# Mutational analysis of a nanobody designed against SdhE

The target is the FAD assembly factor SdhE from Candidatus Pelagibacteraceae.

Target sequence: MNKLDAIKRKIKYRSEYRGIKEMDLLLGSFVKKYINIFDYNELLSLYEILEKDDDVIFKWYTGKKENINIPKNKVSDTLKKFKLK

Starting nanobody, numbered sequentially along the chain: QVQLQESGGGLVQPGGSLRLSCAASGLTFELYAMGWFRQAPGKEREFVAMIFPISGTTDYADSVKGRFTISRDNGKNTVYLQMDSLKPEDTAVYYCAAVDGLNPRYRRPRYVDSWGQGTQVTVSS

Here is the predicted structure of the unmutated complex.
């Protein structure tokens, strides 16, 4: 299994099993839309975001002004703008 | 086949230091969280430290914070545990662990994907 397939499988599986229902829906939908659009470097950026706890990602996503160490890049900017529906 | 091979264990006096190494093969190392657990005689295997593959974030058990430092070298597929200020309570078999970096339950032994065979660390006068 090549590196691209490996990272896609990890991201896809874990985006659906985060433990907070709001985050499962948000990240699951985001991944479904972008998993086959992002290149490998973008998928690595997404993996780094997903390494964070759900509460950290949620506080960052909702704009709670905490220092939560979500890197600013094309992928995190795309996720920040992403809306359910 | 995933293989994790620990080295660097031994006998050391209290206050001494050891550096453990774990060489990994058969996995896409840069996508795994790598870490260490330990098991003292008569006790359950317990979490010691973890280092995440992409962010480089580290997590430590409270009992070892400030004394142990985990690091990784992706070019060598190797994870290290620098253990300083060792205490008799640190005596245990230390196991290298590979865990899915996105698994929030990585501190729990049952969610570890692969284990090494273990290396003995003994801290004694």
């Amino acid at each position: 299994m090549n590196k691209l397939d490996a990272i896609k499988r990890k991201i896809k599986y874990r985006s659906e099993y985060r433990g907070i229902k709001e985050m499962d829906l948000l990240l699951g939908s985001f991944v479904k839309k972008y998993i086959n659009i992002f290149d490998y470097n973008e998928l690595l950026s997404l993996y780094e975001i997903l390494e964070k706890d759900d509460d950290v990602i949620f506080k960052w996503y909702t704009g709670k002004k905490e220092n939560i160490n979500i890197p600013k890049n094309k992928v995190s900017d795309t996720l920040k703008k992403f809306k359910l529906k | 086949q995933v293989q994790l091979q620990e080295s660097g264990g031994g006998l050391v006096q209290p206050g001494g230091s050891l550096r453990l190494s774990c060489a990994a093969s058969g996995l896409t190392f840069e996508l795994y969280a790598m870490g260490w657990f330990r098991q003292a005689p008569g006790k359950e295997r317990e979490f010691v430290a973890m280092i995440f593959p992409i962010s480089g974030t580290t997590d430590y058990a409270d009992s070892v914070k400030g004394r142990f430092t985990i690091s990784r070298d992706n070019g060598k597929n190797t994870v290290y545990l620098q253990m300083d200020s060792l205490k008799p309570e640190d005596t245990a078999v230390y196991y290298c662990a590979a865990v899915d970096g996105l698994n929030p339950r990585y501190r729990r032994p049952r969610y570890v994907d692969s284990w090494g065979q273990g290396t003995q660390v003994t801290v004694s006068s």

All structures and binding outcomes here are computed predictions, not measurements.

## Trial 1

The starting nanobody, the first template, receives Ser55 to Asn in CDR2 and Leu102 to Tyr in CDR3. Ser55 hydrogen-bonds to target Glu51, and Leu102 lies against target Arg14, Tyr47, Leu50 and Glu51. Grafting these mutations onto the template loosens its predicted grip. No reliable binding pose emerges, possibly because tyrosine is too bulky for the leucine site.

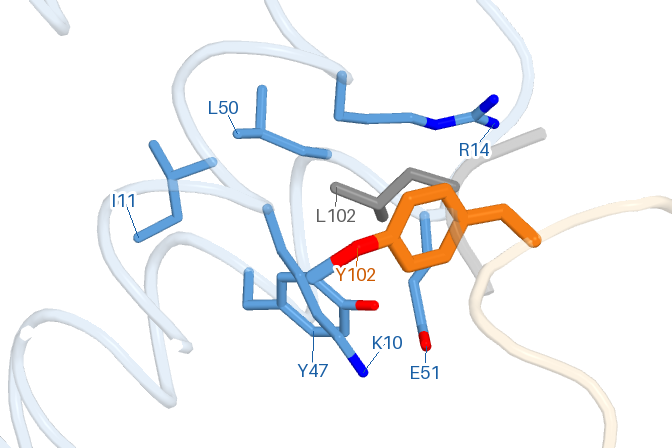
Leu102 to Tyr, with the old side chain gray, the new one orange, and target residues, including Arg14, Tyr47 and Leu50, blue. Each close-up shows one of several predicted models, with close polar atoms joined by dashes; the text counts only contacts that most of the models share.

## Trial 2

CDR2 receives Phe52 to Asn and Ile54 to Lys. Both original residues touch target Glu51, and Ile54 also meets target Tyr47 and Glu48. The variant is predicted to bind less tightly than the template. It cannot be placed with confidence; lost nonpolar surface may outweigh any attraction between lysine and the glutamates.

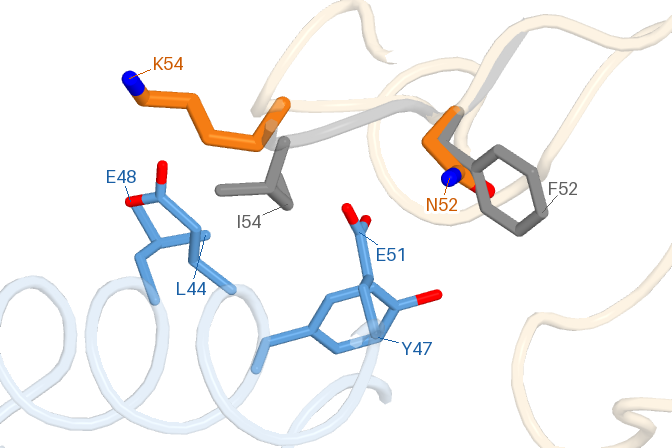
Ile54 to Lys and Phe52 to Asn, overlaid on the template pose near target Tyr47, Glu48 and Glu51.

## Trial 3

Pro53 to Met and Ile54 to Val alter neighbouring CDR2 residues that both contact target Tyr47 and Glu51. The pair is a predicted gain for binding, and the variant becomes the template. Val54 retains contact with target Tyr47 and Glu48, while Met53 has no stable partner. Binder Ser55 now touches Glu48, but positions 54 and 55 lose their backbone hydrogen bonds to Glu51. These contacts do not readily explain the gain.

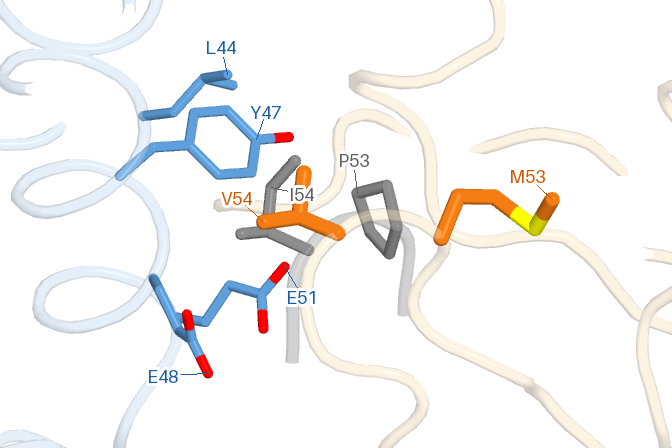
Ile54 to Val and Pro53 to Met beside target Tyr47, Glu48 and Glu51.

## Trial 4

Phe52 to Tyr adds a hydroxyl to the ring resting on target Glu51, and Ser55 to Asn replaces a residue hydrogen-bonded to that glutamate. Introducing both greatly loosens the modelled grip, leaving the pose uncertain. The longer asparagine may be unable to reproduce the serine's hydrogen bond, although the tyrosine could also contribute.

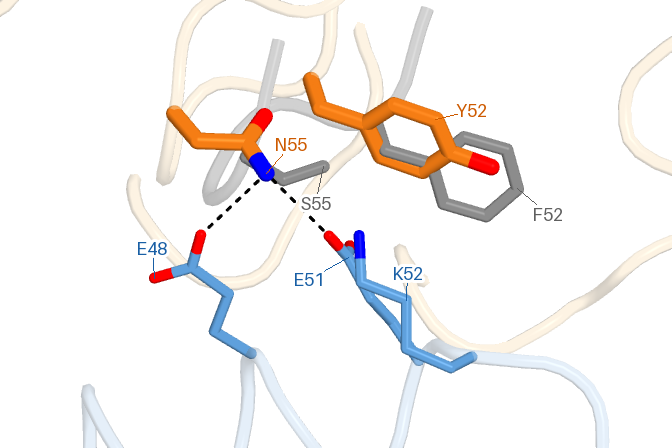
Ser55 to Asn and Phe52 to Tyr with the target's Glu48, Glu51 and Lys52.

## Trial 5

Tyr32 to Arg changes a CDR1 residue that only grazes target Lys10 and Tyr47, while Phe52 to Ala removes the ring beside target Glu51. This variant is expected to bind far less tightly than the template. No dependable complex is obtained. Repulsion between arginine and Lys10 is plausible, as is lost packing at position 52.

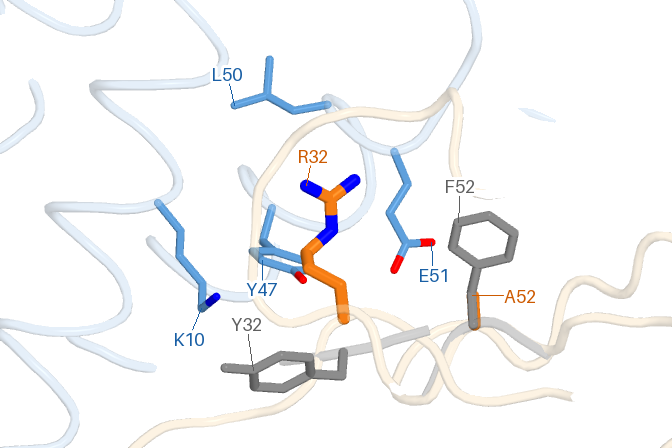
Tyr32 to Arg and Phe52 to Ala, overlaid on the template pose near target Lys10, Tyr47 and Glu51.

## Trial 6

CDR3 receives Leu102 to Ile and Pro104 to Arg. Leu102 nestles among target Lys10, Arg14, Tyr47, Leu50 and Glu51, with a backbone hydrogen bond to Arg14, which Pro104 also touches. The result is a large loss for computed binding, with no trustworthy pose. Isoleucine branches closer to the backbone and may fit poorly, while the new arginine may repel Arg14.

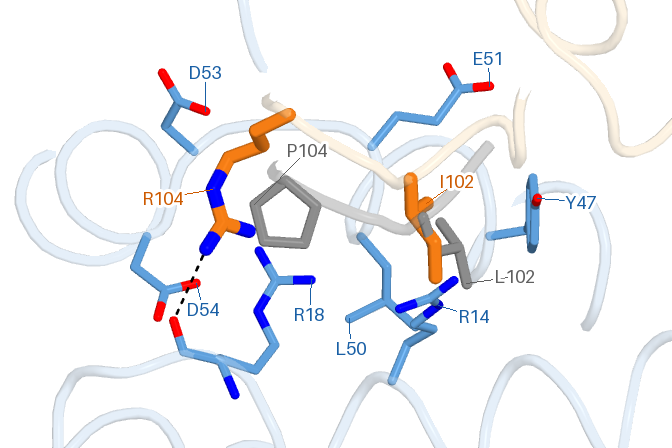
Leu102 to Ile and Pro104 to Arg among target Arg14, Arg18, Tyr47 and Leu50.

## Trial 7

Val54 to Ile restores the starting residue where valine meets target Tyr47 and Glu48; Asn103 to Ser changes a CDR3 residue without persistent contacts. Grafting both onto the template loosens its predicted grip. Ile54 touches target Leu44 and Tyr47 but not Glu48, and Ser103 remains unengaged. Together with trial 3, this suggests that the smaller valine fits better, though neither trial isolates it.

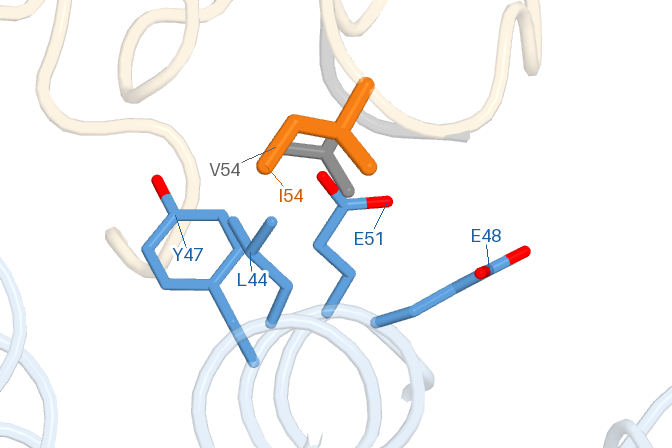
Val54 to Ile beside target Leu44, Tyr47 and Glu48.

## Trial 8

Phe52 to Ser replaces the ring on target Glu51, and Val54 to Ile again enlarges the residue against target Tyr47 and Glu48. The variant is predicted to bind much less tightly than the template. Its placement is unresolved. The drop exceeds that of trial 7, suggesting that serine is too short to cover Glu51.

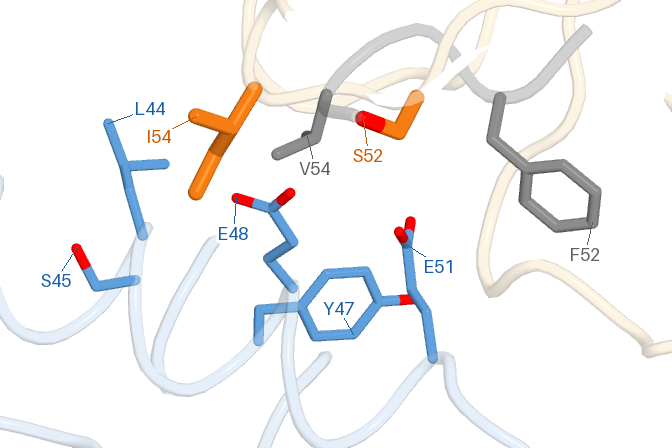
Val54 to Ile and Phe52 to Ser near target Tyr47, Glu48 and Glu51.

## Trial 9

Glu30 to Gln in CDR1 and Asp100 to Trp in CDR3 replace acids that form salt bridges with target Lys3 and Lys10, respectively. The combination is a large predicted loss for binding and yields no credible pose. Removing both negative charges probably leaves this basic helix poorly complemented, and tryptophan may add crowding.

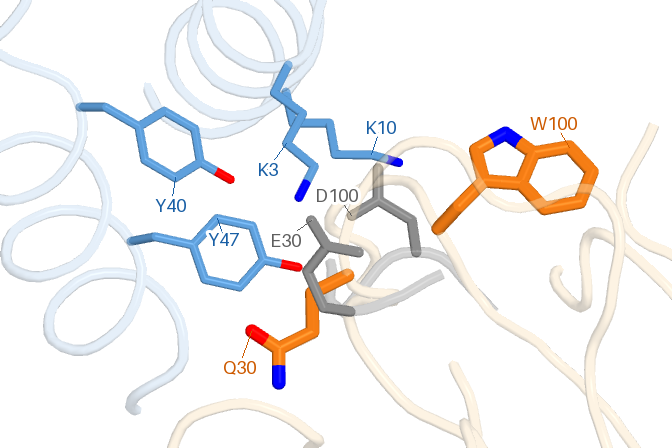
Asp100 to Trp and Glu30 to Gln, overlaid on the template pose near target Lys3 and Lys10.

## Trial 10

Leu31 to Phe in CDR1 accompanies Leu102 to Lys. Both leucines touch target Lys10 and Tyr47, and Leu31 also covers target Ala6 and Ile7. Adding these mutations sharply loosens the modelled grip, and no binding mode is well defined. Phenylalanine may overfill its site, while lysine would bring positive charge close to target Lys10 and Arg14.

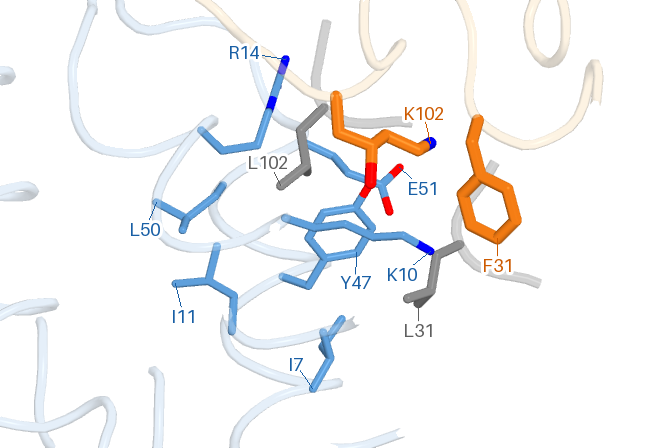
Leu102 to Lys and Leu31 to Phe among target Ile7, Lys10, Arg14 and Tyr47.

## Trial 11

Thr28 to Ile alters a CDR1 residue touching target Ala6, and Asp113 to Glu lengthens a CDR3 residue with no lasting contact. The variant is predicted to bind more tightly than the template and replaces it. Ile28 lies against target Lys3, binder Glu30 gains a hydrogen bond to target Tyr40, and Glu113 stays unengaged. Isoleucine may suit the lysine's aliphatic stem, although an indirect effect of Glu113 cannot be excluded.

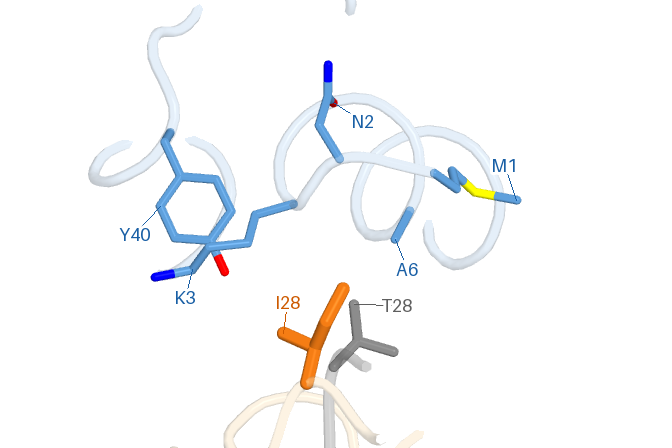
Thr28 to Ile near target Lys3, Ala6 and Tyr40.

## Trial 12

Val54 to Ala and Leu102 to Ala shorten two side chains that share target Tyr47 as a partner. This is a large loss for predicted binding, and the complex is no longer reliably modelled. Methyl groups probably cannot fill the same space, particularly where the leucine reaches target Arg14 and Leu50.

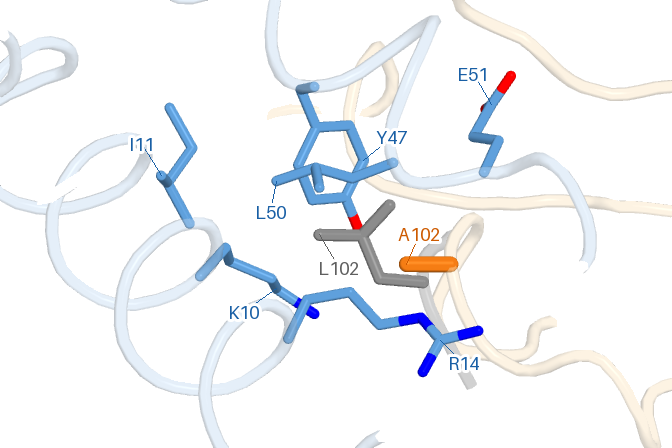
Leu102 to Ala with target Arg14, Tyr47 and Leu50.

## Trial 13

Ser55 to Asn, at the contact with target Glu48 and Glu51, is paired with Leu102 to Met, between target Arg14 and Tyr47. Grafting them onto the template greatly loosens its computed grip. The pose is indeterminate. Flexible methionine may not match leucine's shape, but Asn55 also appears in two earlier predicted losses and could be responsible.

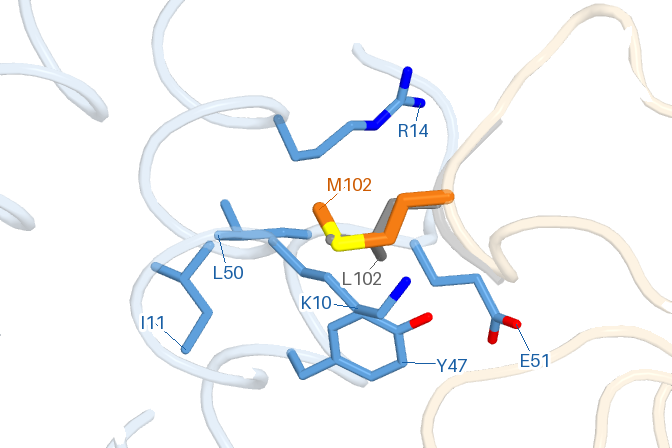
Leu102 to Met with target Lys10, Arg14, Tyr47 and Leu50.

## Trial 14

Phe52 to Lys places a positive charge where the ring meets target Glu51, and Met53 to Pro returns an unengaged position to its starting residue. The pair is a predicted gain for binding and enters the template. Binder Lys52 lies along Glu51 and hydrogen-bonds to its backbone, while Pro53 touches target Tyr47. Binder Val54 and Ser55 gain backbone hydrogen bonds to Glu51, and binder Tyr32 settles against target Lys10. Lysine plausibly preserves packing while adding a donor, and proline may restore the starting loop shape; their contributions are not separated.

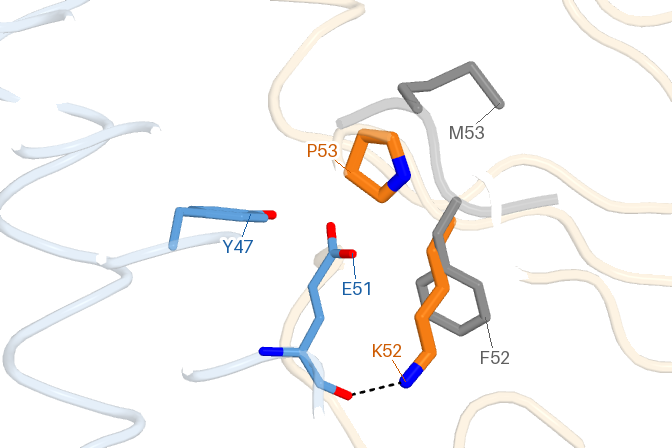
Phe52 to Lys and Met53 to Pro beside target Tyr47 and Glu51.

## Trial 15

Ile28 to Gln changes the residue on target Lys3, and Leu102 to Ile reshapes the one spanning target Lys10, Arg14, Tyr47, Leu50 and Glu51. The variant is expected to bind far less tightly than the template. Gln28 keeps the Lys3 contact and hydrogen-bonds to target Tyr40, but Ile102 loses Lys10 and the backbone hydrogen bond to Arg14. Binder Asp100 also loses its packing against Lys10, though it gains a hydrogen bond to Tyr47. Disturbed seating of CDR3 is therefore the likelier cause.

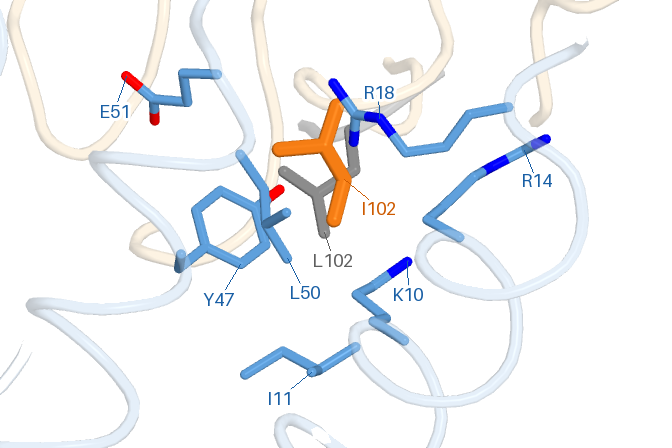
Leu102 to Ile among target Lys10, Arg14, Tyr47 and Glu51.

## Trial 16

Asp100 to Trp replaces the salt-bridge partner of target Lys10, and Pro104 to Gln replaces the ring against target Arg14. Together they are a large loss for modelled binding, with no convincing pose. Loss of the charge pair, shared with trial 9, is a likely factor, and removing proline may also slacken the loop.

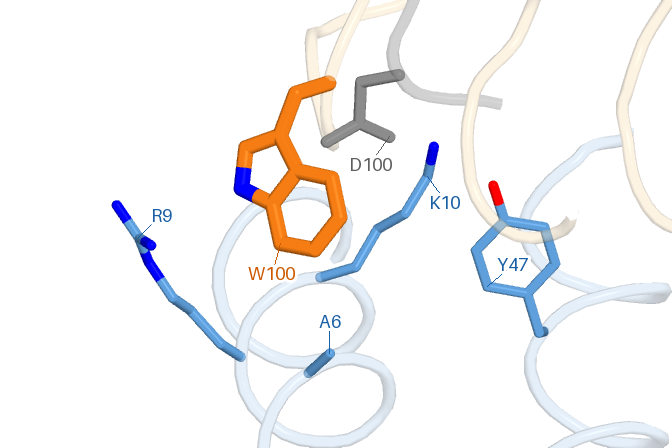
Asp100 to Trp near target Arg9, Lys10 and Tyr47.

## Final design and target preferences

The best design is the trial 14 variant, which is predicted to bind far better than the starting nanobody. It carries Thr28 to Ile, Phe52 to Lys, Ile54 to Val and Asp113 to Glu.

Final sequence: QVQLQESGGGLVQPGGSLRLSCAASGLIFELYAMGWFRQAPGKEREFVAMIKPVSGTTDYADSVKGRFTISRDNGKNTVYLQMDSLKPEDTAVYYCAAVDGLNPRYRRPRYVESWGQGTQVTVSS

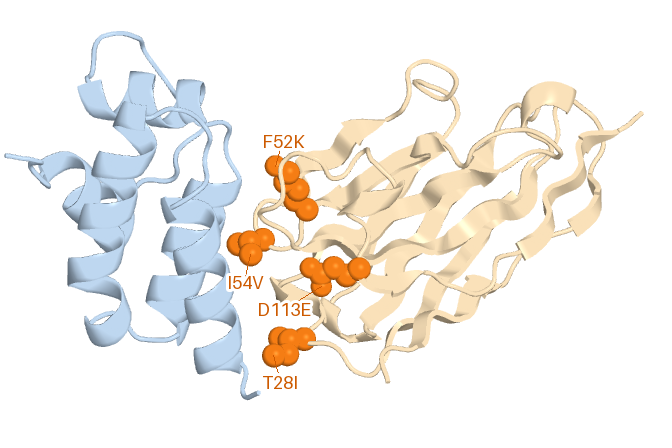
The final complex, with the target pale blue, the binder pale orange and side chains that differ from the start as orange spheres.

Because mutations come in pairs, preferences at single positions are inferred. The predictions favor nonpolar binder residues around target Tyr47: Leu31, Val54 and especially Leu102, where every variant with Tyr, Ile, Lys, Ala or Met fares worse. Along the target's basic helix, they favor binder Ile28 against Lys3, Asp100 paired with Lys10, and Pro104 against Arg14, with binder Glu30 hydrogen-bonding to target Tyr40 nearby. At target Glu51, they favor a long hydrogen-bond donor at binder position 52, tested as lysine alongside Pro53, and a small hydroxyl at 55. They disfavor short side chains at binder position 52, asparagine at 55, tryptophan in place of the acid at 100, and added positive charge facing target Lys10 or Arg14.